Q: The target is an anti-anti-sigma factor from Streptomyces: MSHSAGSDDDRSTRVGRSSPESPEAVQYEFQGTQVVVAQGAYDPASITPLAVALRSVAEKHPRVVVDTVAVTFADSTFLNLLIGIHRTIDLRILAPPTQLRRLLELTGTDRVFKVYANLEDAVA

The starting binder is an antibody Fv: VH: QVQLVQSGAEVKKPGSSVKVSCKASGGSFISALYSWVRQAPGQGLEYLGWILPAYDVIKYNEKFKGRVTITADKSTSTAYMELSSLRSEDTAVYYCARETTLPDTGIIDNYWGQGTMVTVSS VL: DVVMTQSPLSLPVTLGQPASISCRSSQSLDKGDVFTYLYWFQQRPGQSPRRLIYKVSNRASGVPDRFSGSGSGTDFTLKISRVEAEDVGVYYCMQGTHDPDTFGQGTKLEIK

Where do they meet?

A: The structures and binding effects here are all computed, not measured. Numbering runs sequentially along each chain, without an antibody scheme.

Target R111 forms salt bridges with heavy-chain E99 and light-chain D101, and lies against heavy-chain L33 and W50 and light-chain Y37. The heavy-chain loop CDR-H2 covers target I83, T109 and V112, while the light-chain loop CDR-L1 runs along target V115 to A117. Each round is compared with the best design so far, the parent sequence.

Q: The first round is light-chain F35→H. Is this variant a tighter or a looser binder than the parent sequence?

A: Neither; predicted affinity is about the same, and F35 stays. In CDR-L1, its ring rests on target R101, E105, D110 and V115. Histidine trades that packing for a hydrogen bond to target E105. Elsewhere, heavy-chain T101 gains a bond to the target E105 backbone, light-chain Y37 loses contacts with target D110 and R111, and light-chain R51 nears the like charge of target R111. The gains and losses may cancel.

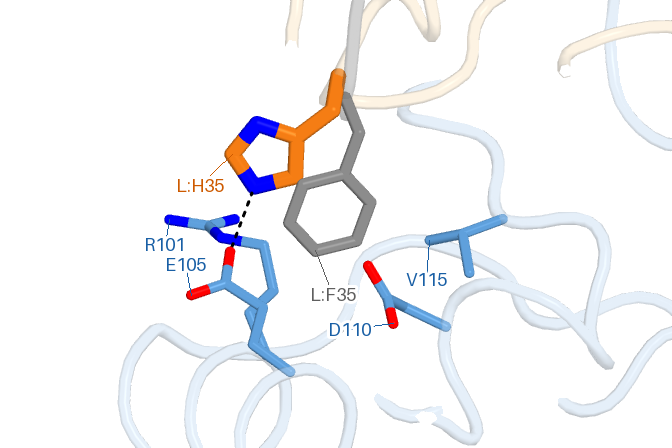
Light-chain F35→H beside target R101, E105, D110 and V115, with the old side chain gray, the new one orange and target residues blue. Throughout, dashed lines are the polar contacts of just the one model drawn; a bond that most other predictions lack is treated as absent in the text.

Q: Does heavy-chain Y55→F improve, impair or maintain binding?

A: It likely improves binding, by prediction, and is carried forward. This CDR-H2 tyrosine contacts target N80, I83 and T109, and its backbone hydrogen-bonds to target R87. Phenylalanine keeps all that and adds target L79 and T107, while heavy-chain T101 gains a hydrogen bond to the target E105 backbone. The gain may come from a ring seated more fully on this partly nonpolar patch.

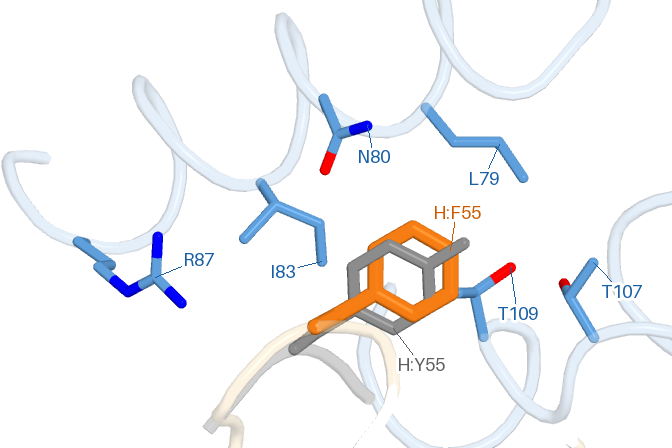
Heavy-chain Y55→F with target L79, N80, I83, R87, T107 and T109.

Q: How does light-chain K55→L fare against the parent sequence?

A: It fares far worse in the predictions, so K55 stays. This CDR-L2 lysine forms salt bridges with target E105 and D110, whereas leucine only grazes D110. Light-chain V34 and Y37 also lose their packing against target Y116 and R111, respectively. The acidic pair probably needs a positive partner, which leucine cannot supply.

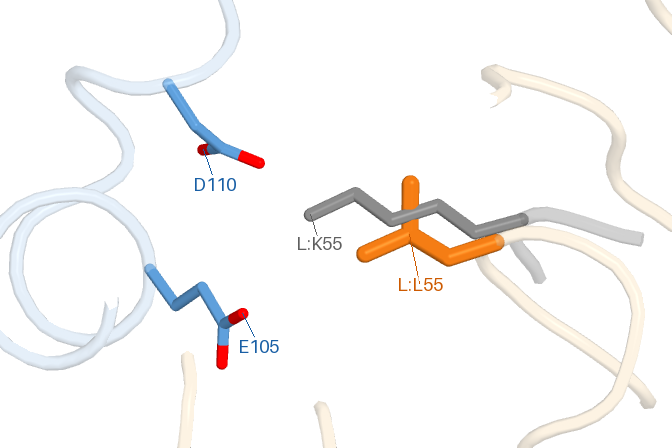
Light-chain K55→L with target E105 and D110.

Q: Is the light-chain D101→R variant tighter or looser?

A: Looser, as modelled, and the edit is dropped. The CDR-L3 aspartate forms a salt bridge with target R111. Arginine puts a second positive charge there, presumably turning attraction into repulsion.

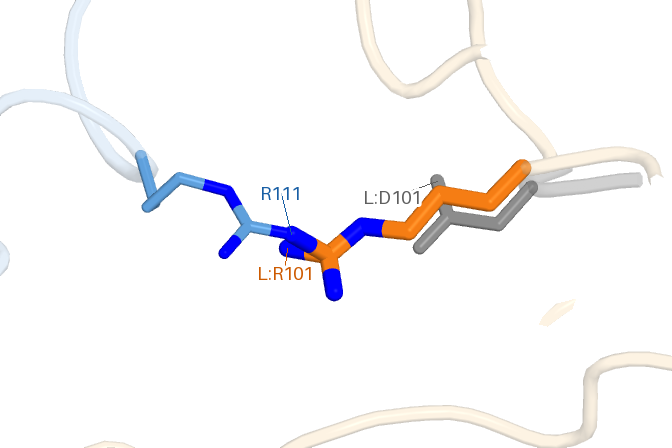
Light-chain D101→R with target R111.

Q: What is the estimate for heavy-chain F55→I?

A: It is predicted to impair binding severely, so F55 stays. Of the ring's partners, isoleucine keeps only target I83 and the backbone bond to target R87. The neighbors suffer too: heavy-chain L52, D56 and V57 lose contact with target T109, R87 and I83, respectively. Light-chain K31 picks up target Y116 and light-chain V34 picks up target P96, without making up the loss. A shorter, branched side chain apparently cannot cover what a flat ring does.

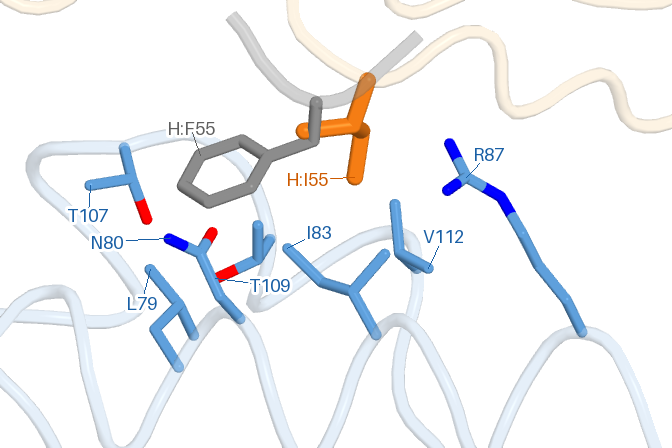
Heavy-chain F55→I with target L79, N80, I83, R87, T107, T109 and V112.

Q: And how does heavy-chain F55→D fare?

A: It is predicted to fare far worse, and F55 again stays. Aspartate likewise retains just target I83 and the backbone bond to target R87. A charge beside nonpolar residues may be costly, but since isoleucine also does badly, lost ring packing is the simpler explanation.

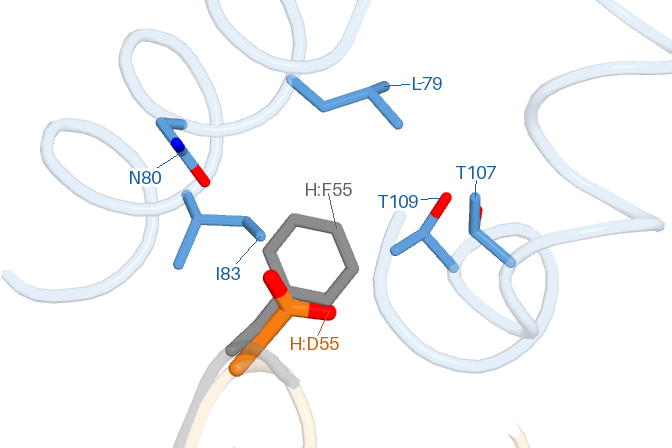
Heavy-chain F55→D with target L79, N80, I83, T107 and T109.

Q: Does light-chain D33→R give a tighter or a looser binder?

A: Tighter, by prediction, and it joins the parent sequence. The CDR-L1 aspartate only brushes target V115 and Y116. Arginine lies against target K114 and Y116 and hydrogen-bonds to Y116. Its length and hydrogen-bond donors probably matter more than its charge, as target K114 is also positive.

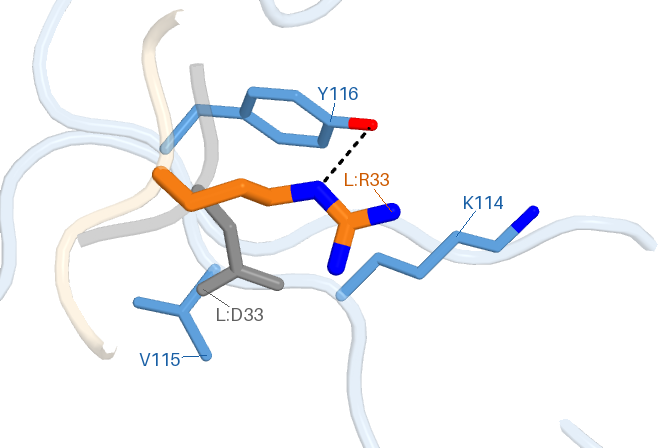
Light-chain D33→R with target K114, V115 and Y116.

Q: Would light-chain K31→H improve, impair or maintain binding?

A: It is expected to maintain binding, and K31 stays. This CDR-L1 lysine makes only glancing contact with target Y116 and D121, and histidine just skims Y116. There seems to be little to lose or gain.

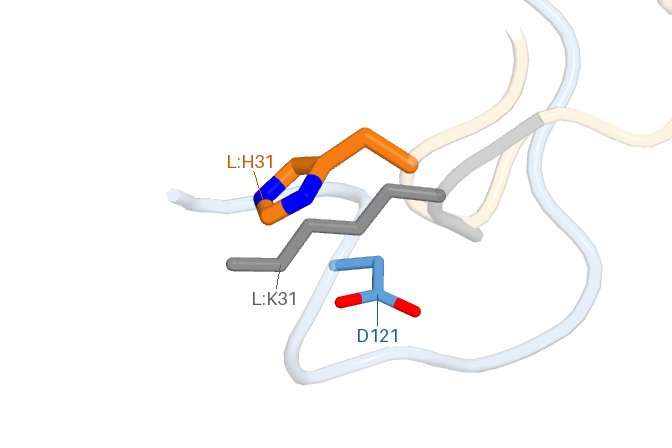
Light-chain K31→H with target D121.

Q: How does heavy-chain T101→V fare?

A: About equally, as computed, so T101 stays. This CDR-H3 threonine touches target L106 and hydrogen-bonds to the target E105 backbone. Valine, similar in shape but without the hydroxyl, keeps only the packing. The bond may be worth little overall, since a hydroxyl must give up water to form it.

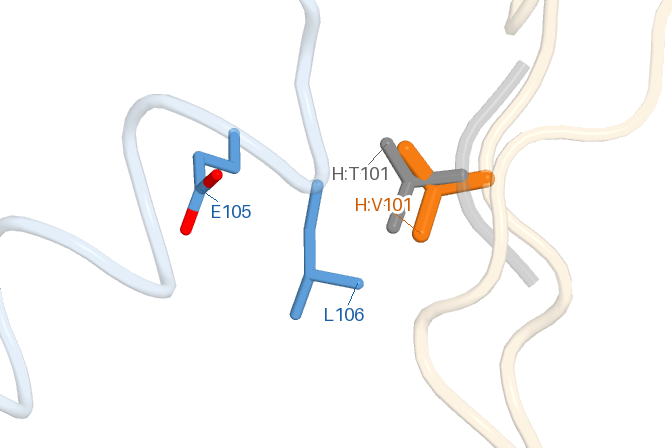
Heavy-chain T101→V with target E105 and L106.

Q: Relative to the parent sequence, is light-chain Y37→H tighter or looser?

A: It is modelled as tighter, and the edit is kept. Both residues at this CDR-L1 position sit against target D110 and R111 and hydrogen-bond to the D110 backbone. Histidine loses the bond to the target D110 side chain, while light-chain F35 gains contact with target L104. The smaller ring may let the loop settle, but the contacts do not clearly explain the gain.

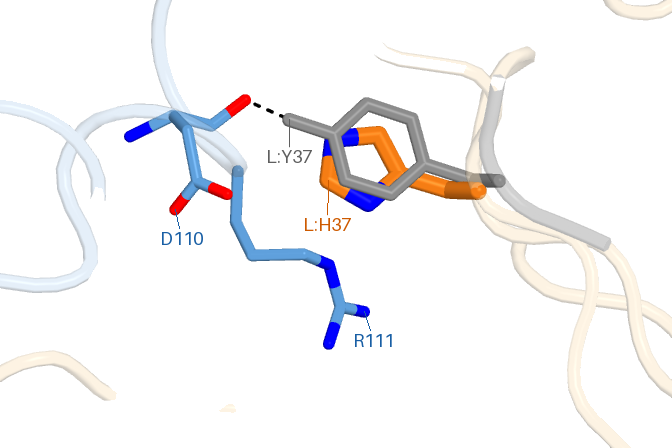
Light-chain Y37→H with target D110 and R111.

Q: What should heavy-chain V57→Q do to binding?

A: It likely maintains binding, according to the prediction, and V57 stays. Either residue at this CDR-H2 position meets target I83 and V112, which may be all that is needed. With glutamine, heavy-chain D56 loses its backbone hydrogen bond to target R87, at no evident cost.

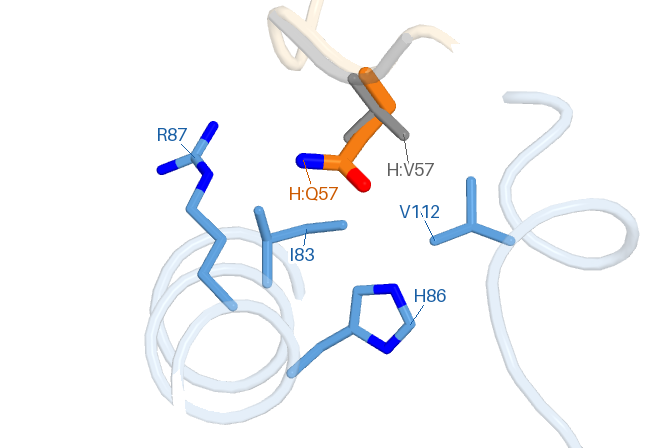
Heavy-chain V57→Q with target I83, H86, R87 and V112.

Q: How does heavy-chain F55→Y, which restores the starting residue, fare?

A: It fares about equally in the predictions, so F55 stays. Tyrosine now matches the contacts of phenylalanine, including target L79 and T107, which it missed at the start. This suggests that how the ring sits matters more than whether it carries a hydroxyl, and that the earlier advantage depends on the rest of the sequence.

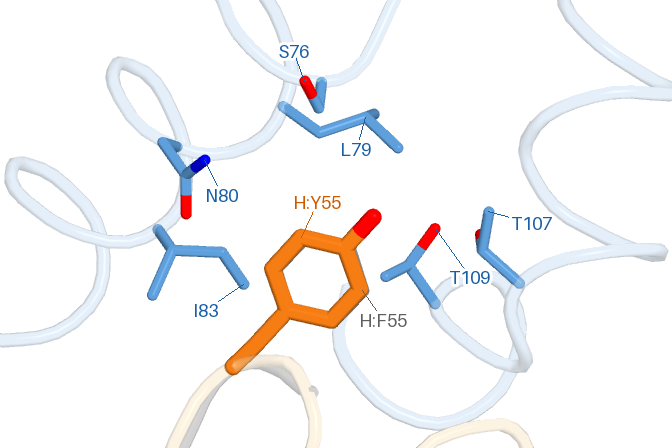
Heavy-chain F55→Y with target S76, L79, N80, I83, T107 and T109.

Q: Is light-chain K31→M tighter or looser?

A: Neither; computed affinity roughly matches the parent sequence, which is unchanged. Lysine scarcely reaches target Y116, and methionine only grazes target Y116 and D121. As with histidine, the position seems too peripheral to matter much.

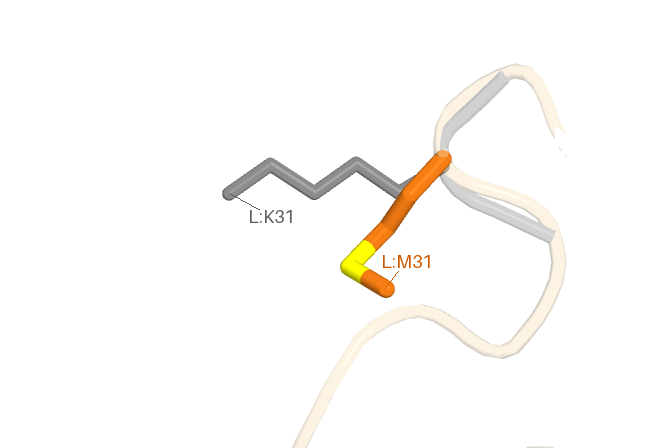
Close-up of light-chain K31→M, with no target residue near enough to be drawn.

Q: Does light-chain V34→F improve, impair or maintain binding?

A: It is predicted to impair binding, so V34 stays. This CDR-L1 valine nestles against target R101, V115, Y116 and A117, with a backbone-to-backbone hydrogen bond to V115. Phenylalanine keeps those and adds target A95 and P96, so the contacts do not explain the loss. The bulkier ring may strain the fit.

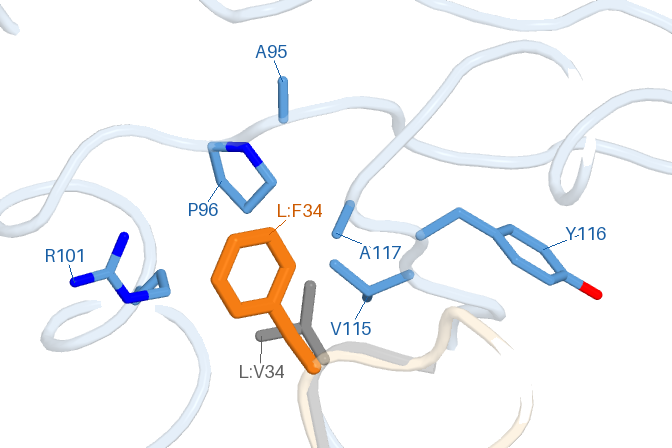
Light-chain V34→F with target A95, P96, R101, V115, Y116 and A117.

Q: Which design is best overall?

A: The one with heavy-chain Y55→F and light-chain D33→R/Y37→H. It is predicted to bind far better than the start, with a confidently modelled interface. Its sequence is: VH: QVQLVQSGAEVKKPGSSVKVSCKASGGSFISALYSWVRQAPGQGLEYLGWILPAFDVIKYNEKFKGRVTITADKSTSTAYMELSSLRSEDTAVYYCARETTLPDTGIIDNYWGQGTMVTVSS VL: DVVMTQSPLSLPVTLGQPASISCRSSQSLDKGRVFTHLYWFQQRPGQSPRRLIYKVSNRASGVPDRFSGSGSGTDFTLKISRVEAEDVGVYYCMQGTHDPDTFGQGTKLEIK

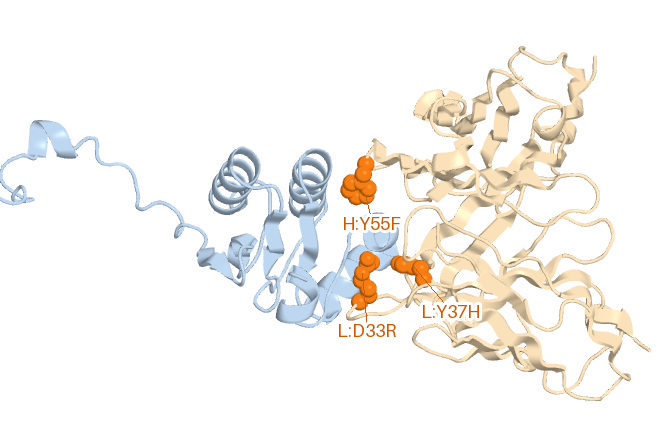
The final complex, with the target pale blue, the binder pale orange and side chains that differ from the start as orange spheres.

Q: So what does this target want from a binder?

A: The predictions favor matched charges: a positive light-chain K55 for target E105 and D110, and an acidic light-chain D101 for target R111. Heavy-chain E99, L33 and W50 also surround that arginine, though no round tests them. An aromatic ring, phenylalanine or tyrosine, is favored at heavy-chain 55 to span the patch around target L79, I83 and T109.

In the light-chain CDR-L1 loop, they favor a long, hydrogen-bonding arginine at 33 for target Y116, a compact valine at 34, and histidine over tyrosine at 37. Light-chain 31 and 35 and heavy-chain 57 and 101 tolerate the substitutions tried, without gain.

The predictions argue against removing the charge at light-chain 55, reversing it at light-chain 101, replacing the ring at heavy-chain 55 with a smaller side chain, or putting a bulky ring at light-chain 34.